Substitutions in a nanobody against a ChrR-like cupin domain

The target, a ChrR-like cupin domain-containing protein from Halomonadaceae, posed a problem of mixed chemistry. Its site combined hydrophobic strand residues with loops rich in serine, histidine and acidic side chains, and any polar group buried by a binder would need a partner to replace lost water. All structures and binding effects here were computed rather than measured, and they may be mistaken.

Target sequence: MKEIFQPAKSGRSDIEQFLVIETESLDWQDSGIPGFQHKVLYREENDAIETMLIEMAPGAFSDSHSHDRREQIYVINGDFYDQNHRYKAGDFLMREPETNHIAGSDGGALILLVFSK

Starting nanobody: QVQLVESGGGLVQAGGSLRLSCAASRRTSGFKALAWFRQAPGKEREFVAKIVVALGIRTYGDSVKGRFTISRDNAEYLVYLQMDSLKPEDTAVYYCAASTGSGGFNRESAYDYWGQGTQVTVSS

Here is the predicted structure of the unmutated complex.
């Protein structure tokens, strides 16, 4: 089992002042929502910042939900949607804390997600 | 082994508020979801709210959306349920639950760890 609150051991290089992770050496973890998997890249102990990759399978859908942290999302590949917009590779979006939204992808997507307080 | 303990239950008039707390007896790194369920007399246990730990996704049962808020404190492994605008039909024993499995977190069968429950009674 990988530790949830620490970067994965595989593919990590700890150099003073730098964090370098070979993300393809990390295992995808089930996010608890059908069609969603993630890799944690960085997490501060107090959960002030958490950075992860999220992969949405084709047809993935997460019903209306909210977060207590700000989300910053960059779409690396594919596309996904919420109740208001469709986002494609190269797009950036930000959501303020406590906003309700859905999330889904028809053809699949890979995003970089940063949670921050 | 890990034990879950609920607190904060009690008697309250309709329209009032209560805050439930759930504490784990020790830290664990294996939980994928934390949830509240409830069981009214003569009824089956019902999903109330959950947090999917990895993504911080909070989800609510239809009967409590907009009135209840689940939240989490990483220190001491605390999970809270803030219950506002309480109705007599919210009367039930409320259970804290945790899962180390995957998927299906709205179903009670997905949860490996359960508290003993705390009574909430809402009078008209």

Numbering runs sequentially along each chain, without an antibody scheme. Every substitution was made in the nanobody, on the best design so far, called the incumbent. The first incumbent, the starting design, had no reliably modelled binding mode.

1. Val52→Gln/Ser102→His, in CDR2 and CDR3, lowered predicted affinity. Both side chains became larger and more polar, but neither design settled into a dependable pose, so no contact could explain the fall.

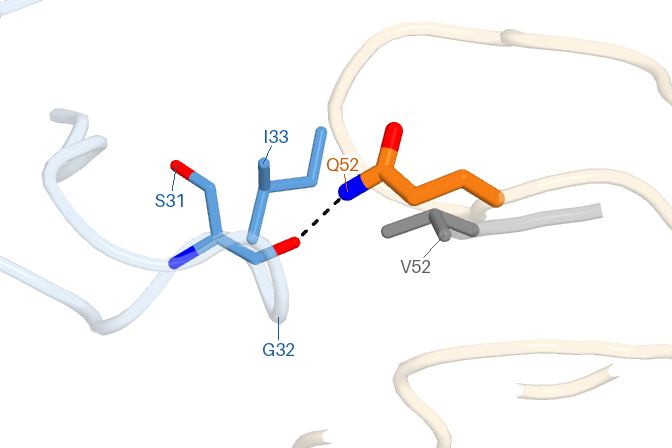
Val52→Gln near target Ser31, Gly32 and Ile33, with the old side chain gray, the new one orange and target residues blue, as in all close-ups. The close-ups each come from a single predicted structure, whose polar contacts are dashed; a bond that most other predictions lack is treated as absent in the text.

2. With Ala54→His/Gly56→Thr, both in CDR2, predicted affinity fell. The pair added bulk and removed a flexible glycine. The binding mode remained unresolved, leaving the cause unknown.

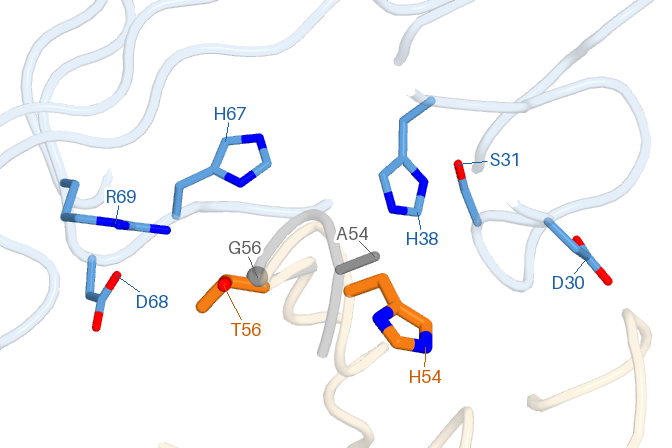
Ala54→His/Gly56→Thr near target Asp30, Ser31, His38 and His67.

3. Ser29→Leu/Ile57→Ala raised predicted affinity sharply and gave the new incumbent. A defined pose appeared, with Ala57 of CDR2 against target His65, while Leu29 of CDR1 made no consistent contact. A methyl group may have let CDR2 approach the target loop more closely than isoleucine allowed, although an indirect effect of Leu29 could not be excluded.

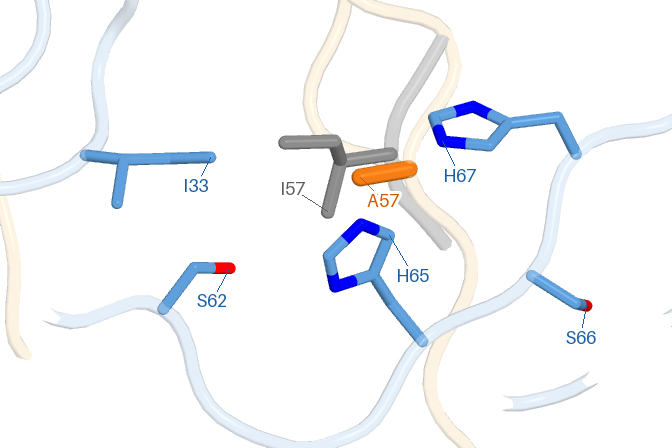
Ile57→Ala near target Ile33, His65, Ser66 and His67.

4. Predicted affinity fell steeply with Ala57→Val/Thr59→Val in CDR2. In the incumbent, Ala57 touched target His65 and Thr59 hydrogen-bonded to the backbone of target Ser64; the candidate could not be placed reliably. Valine restored branching at 57 and removed the hydroxyl at 59, and either could have been costly.

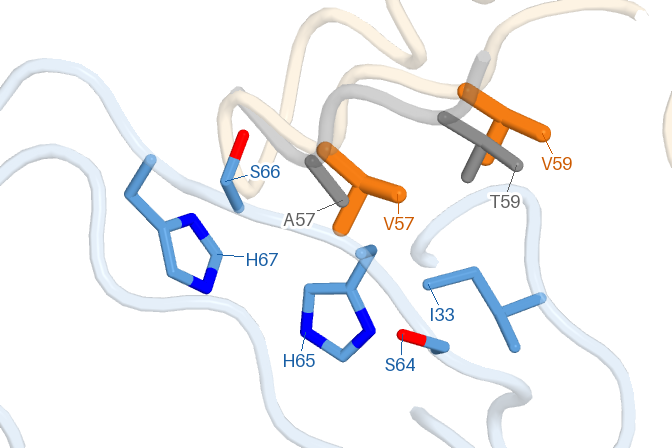
Ala57→Val/Thr59→Val near target Ser64, His65 and Ser66.

5. Lys32→Asn/Arg58→Gln, in CDR1 and CDR2, brought a fall in predicted affinity. Lys32 had formed a salt bridge with target Asp30, whereas Asn32 only rested against target Gly32. Gln58 kept the backbone hydrogen bond to target Ser66 but lost arginine's salt bridges to Asp68 and Glu98. Removing two positive charges from beside acidic loops was the likely cost.

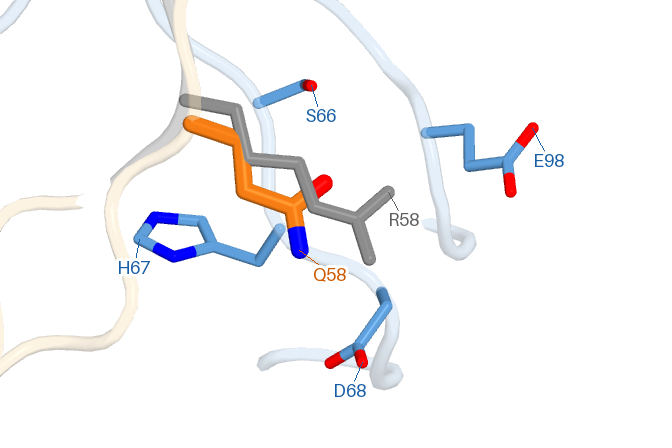
Arg58→Gln near target Ser66, His67, Asp68 and Glu98.

6. For Leu55→Gln/Gly103→Asn, in CDR2 and CDR3, the fall in predicted affinity was large. Leu55 had nestled against target Ser31, Met52 and Ile54, with its backbone bonded to His67, while Gly103 grazed target Gly32 and Pro34. No dependable pose survived. A polar amide probably suited the greasy methionine and isoleucine poorly, though Asn103 may have contributed.

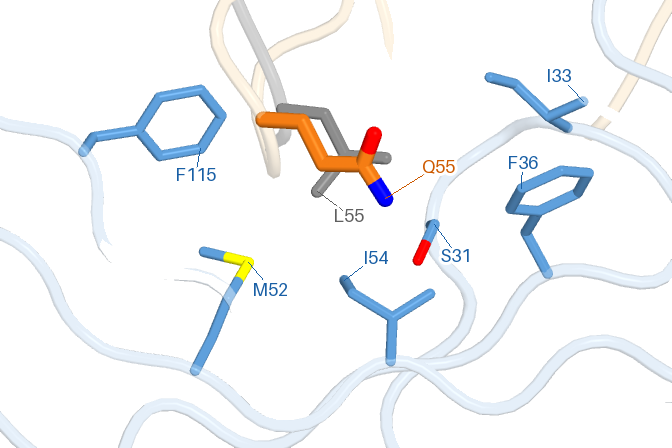
Leu55→Gln near target Ser31, Phe36, Met52 and Ile54.

7. Leu34→Val/Val52→Ile left predicted affinity essentially level, and the incumbent stayed. Residue 34 of CDR1 made no lasting contact in either form, and Ile52 lay against target Gly32 and Ile33 just as valine had. An added hydrogen bond from Arg58 to target Ser66 brought no evident benefit.

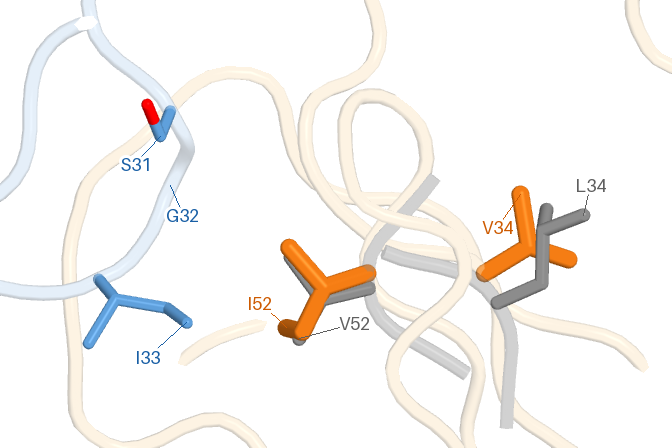
Val52→Ile/Leu34→Val, with target Ser31, Gly32 and Ile33.

8. Under Val52→Thr/Arg58→Gln, predicted affinity dropped heavily. The pose became uncertain, taking with it Val52's packing on target Gly32 and Ile33 and Arg58's salt bridges. Gln58 had retained a pose in candidate 5, hinting that a hydroxyl beside target Ile33 added a penalty, though the two backgrounds also differed at residue 32.

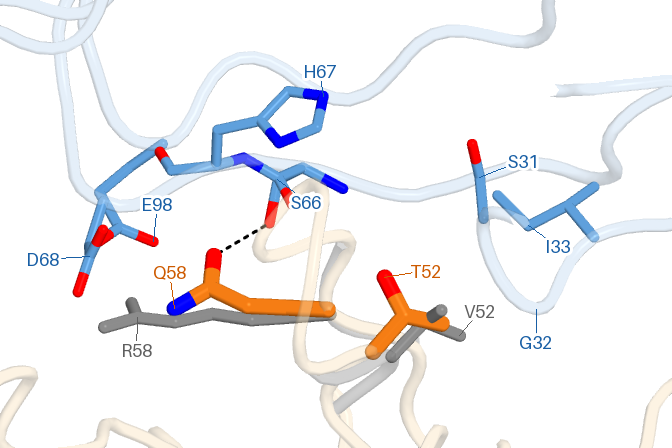
Arg58→Gln/Val52→Thr near target Gly32, Ile33, Asp68 and Glu98.

9. Predicted affinity rose with Val52→Ile/Leu55→Tyr, which became the incumbent. Tyr55 kept leucine's contacts, extended to target Ile33, Phe36 and His38, and hydrogen-bonded to Ser31. Ile52 stayed against target Ile33. Elsewhere, Ser102 gained a hydrogen bond to the target Gly32 backbone and Gly56 lost one to target His67. Since Ile52 had appeared in a neutral candidate, the likelier source of the gain was the ring filling more of the strand pocket.

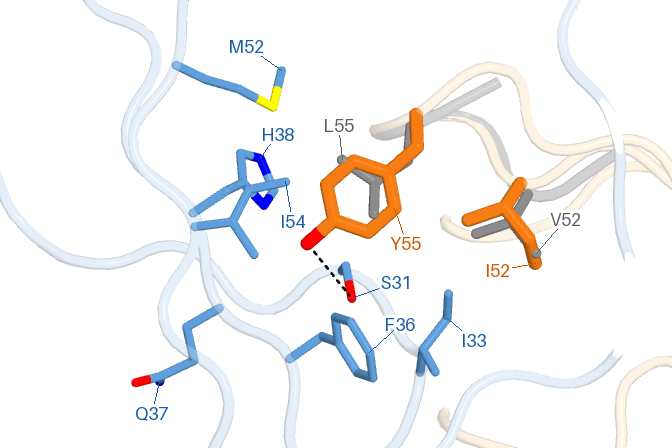
Leu55→Tyr/Val52→Ile near target Ser31, Ile33, Phe36, His38, Met52 and Ile54.

10. Ala57→Thr/Ser102→Arg sent predicted affinity far down. Thr57 touched target His67 as well as His65, but Arg102 merely brushed target Gly32, losing serine's hydrogen bond. Lys32 traded its salt bridge to target Asp30 for a bond to that residue's backbone. Despite new hydrogen bonds from Tyr55 to target His38 and Asn74 to target Asp47, the larger side chains may have spoiled a close fit.

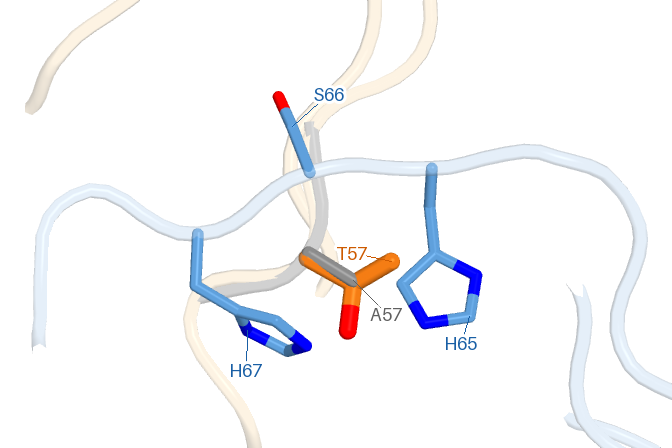
Ala57→Thr near target His65, Ser66 and His67.

11. Arg58→Lys/Ala110→Glu produced a rise in predicted affinity and was carried forward. Lys58 preserved the backbone bond to target Ser66 and the salt bridge to Glu98, but leaned on His67 instead of Asp68. Residue 110 of CDR3 had no stable contact before or after. Tyr55 gained a hydrogen bond to target His38, and Lys32 switched from the charge of target Asp30 to its backbone. Both shifts had also occurred in candidate 10, so the contacts did not clearly explain the rise.

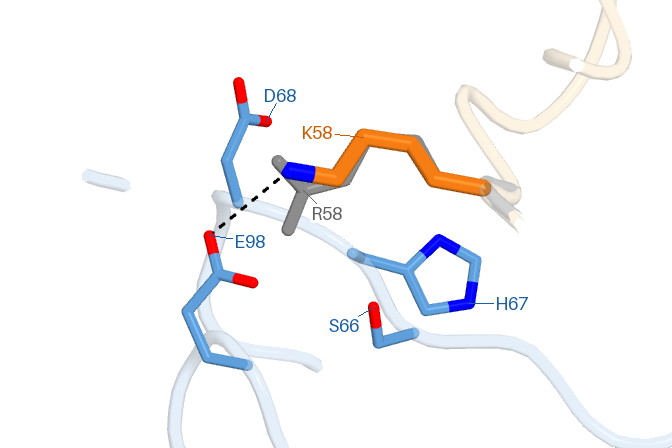
Arg58→Lys near target Ser66, His67, Asp68 and Glu98.

12. Tyr55→Phe/Gly103→Ser cut predicted affinity severely. Phe55 still filled the pocket but lacked the hydroxyl that had bonded to target His38. Ser103 lost glycine's backbone hydrogen bond to target Gly32, Ser102 lost its own bond there, and the salt bridge from Lys50 to target Asp63 vanished. The loosening of CDR3 may have mattered as much as the missing hydroxyl.

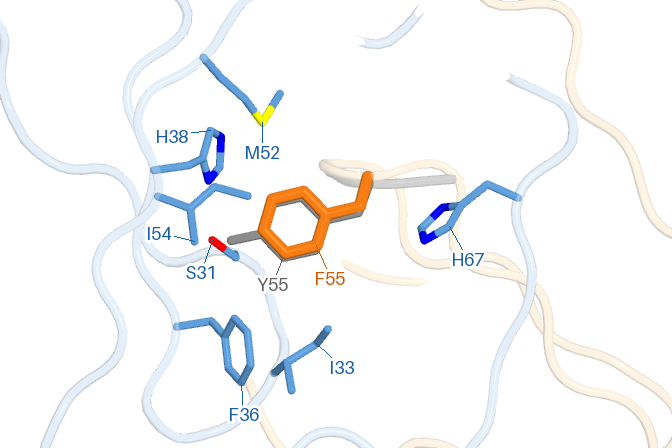
Tyr55→Phe near target Phe36, His38, Met52 and Ile54.

13. When Tyr55→Leu/Gly104→Arg was tried, predicted affinity fell. Of tyrosine's contacts, Leu55 kept only target Ser31 and the backbone bond to His67. In CDR3, Arg104 formed a salt bridge with target Asp63, which glycine had only skimmed, but Lys50 lost its bridge to the same residue. That exchange, even with Lys32 again ion-paired to target Asp30, apparently could not offset the emptier pocket.

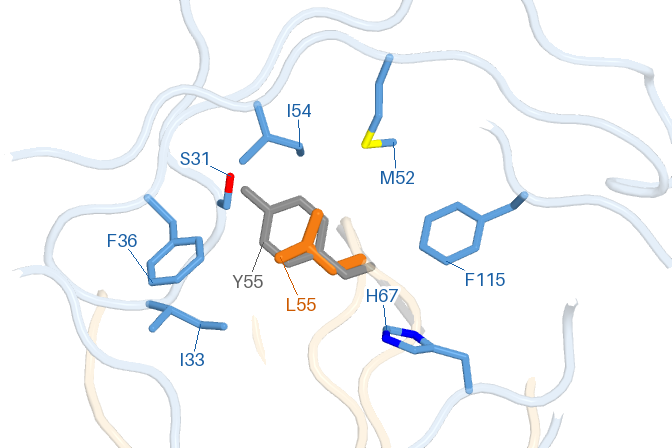
Tyr55→Leu near target Ser31, Phe36, Met52, Ile54 and His67.

14. Tyr55→Leu/Gly103→Val made no appreciable difference to predicted affinity and was not adopted. Leu55 reached target Ser31 and Met52 but gave up Phe36, His38 and Ile54. Val103 retained the backbone bond to target Gly32, while Ser102 exchanged its hydrogen bond for packing on target Ile33 and Pro34. That packing may have compensated for the smaller residue at 55.

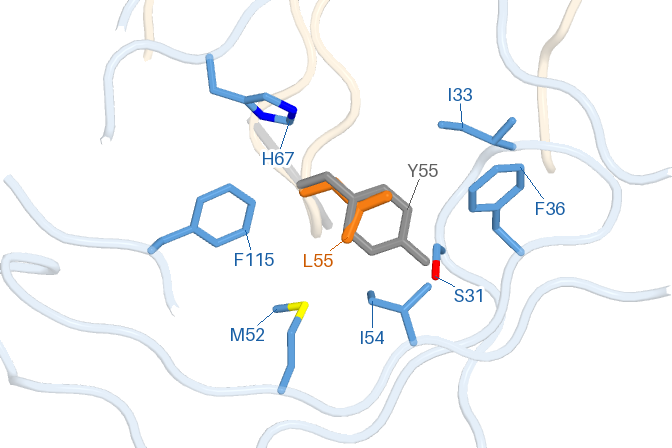
Tyr55→Leu near target Ser31, Ile33, Phe36, Met52 and Ile54.

15. A large fall in predicted affinity followed Tyr55→Ser/Phe105→Val. Tyr55 had occupied the pocket and Phe105 of CDR3 had covered target Gly32; without the two rings, no reliable pose emerged. Serine was presumably too short and polar for the pocket, but its share of the loss could not be separated.

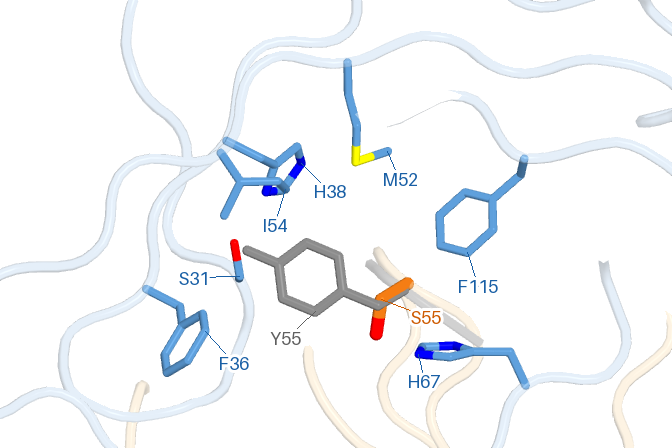
Tyr55→Ser near target Phe36, His38, Met52 and Ile54.

16. With Gly103→Val/Gly104→Arg, predicted affinity held roughly steady, and the incumbent remained. Val103 again kept the backbone bond to target Gly32, and Arg104 lay on target Pro34 without bridging to Asp63. Tyr55 moved its hydrogen bond from target His38 to Ser31 and touched Phe115. Neither glycine appeared indispensable.

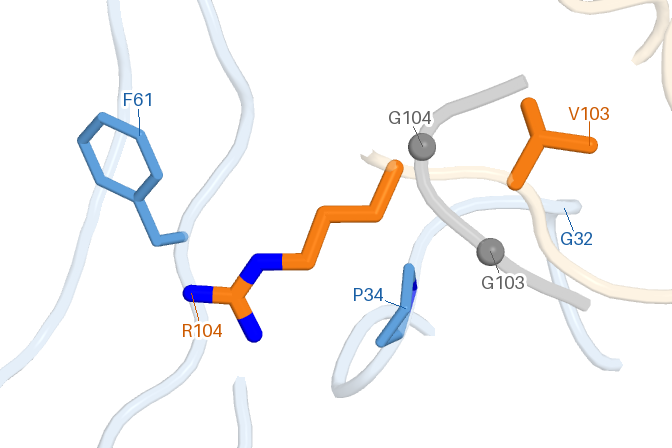
Gly103→Val/Gly104→Arg near target Gly32, Pro34 and Phe61.

The best design was candidate 11, carrying Ser29→Leu/Val52→Ile/Leu55→Tyr/Ile57→Ala/Arg58→Lys/Ala110→Glu. Its predicted affinity was far above that of the start, although its interface was modelled with only moderate confidence.

Final nanobody: QVQLVESGGGLVQAGGSLRLSCAASRRTLGFKALAWFRQAPGKEREFVAKIIVAYGAKTYGDSVKGRFTISRDNAEYLVYLQMDSLKPEDTAVYYCAASTGSGGFNRESEYDYWGQGTQVTVSS

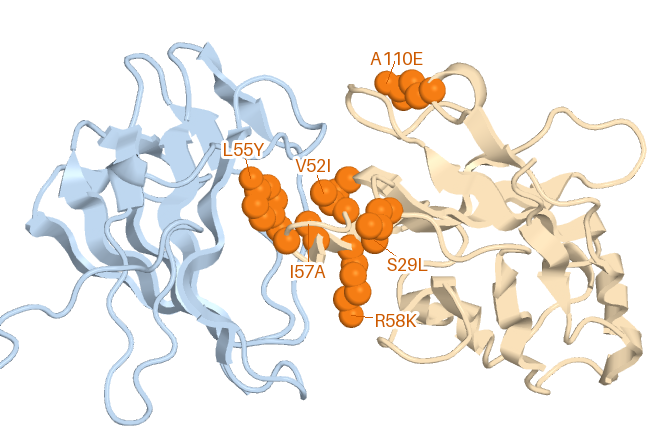
The whole final complex, with the target pale blue, the nanobody pale orange and side chains differing from the start as orange spheres.

The predictions favored an interface led by CDR2, though paired substitutions made each preference an inference. Position 55 suited a large, mostly hydrophobic residue against target Phe36, His38, Met52 and Ile54: tyrosine served well, and leucine matched it only alongside Val103. The rest of that stretch favored valine or isoleucine at 52 against target Ile33, alanine at 57 against His65, a positive charge at 58 for Glu98, and threonine at 59 for the Ser64 backbone.

Around this core, the favored models placed Lys32 by target Asp30, and Lys50 and Asn106 by target Asp63. Ser102, Phe105 and the backbone of residue 103, glycine or valine, held target Gly32. The predictions argued against polar replacements at 52, glutamine or serine at 55, branching at 57, a neutral residue at 58, bulk at 102, and asparagine or serine at 103.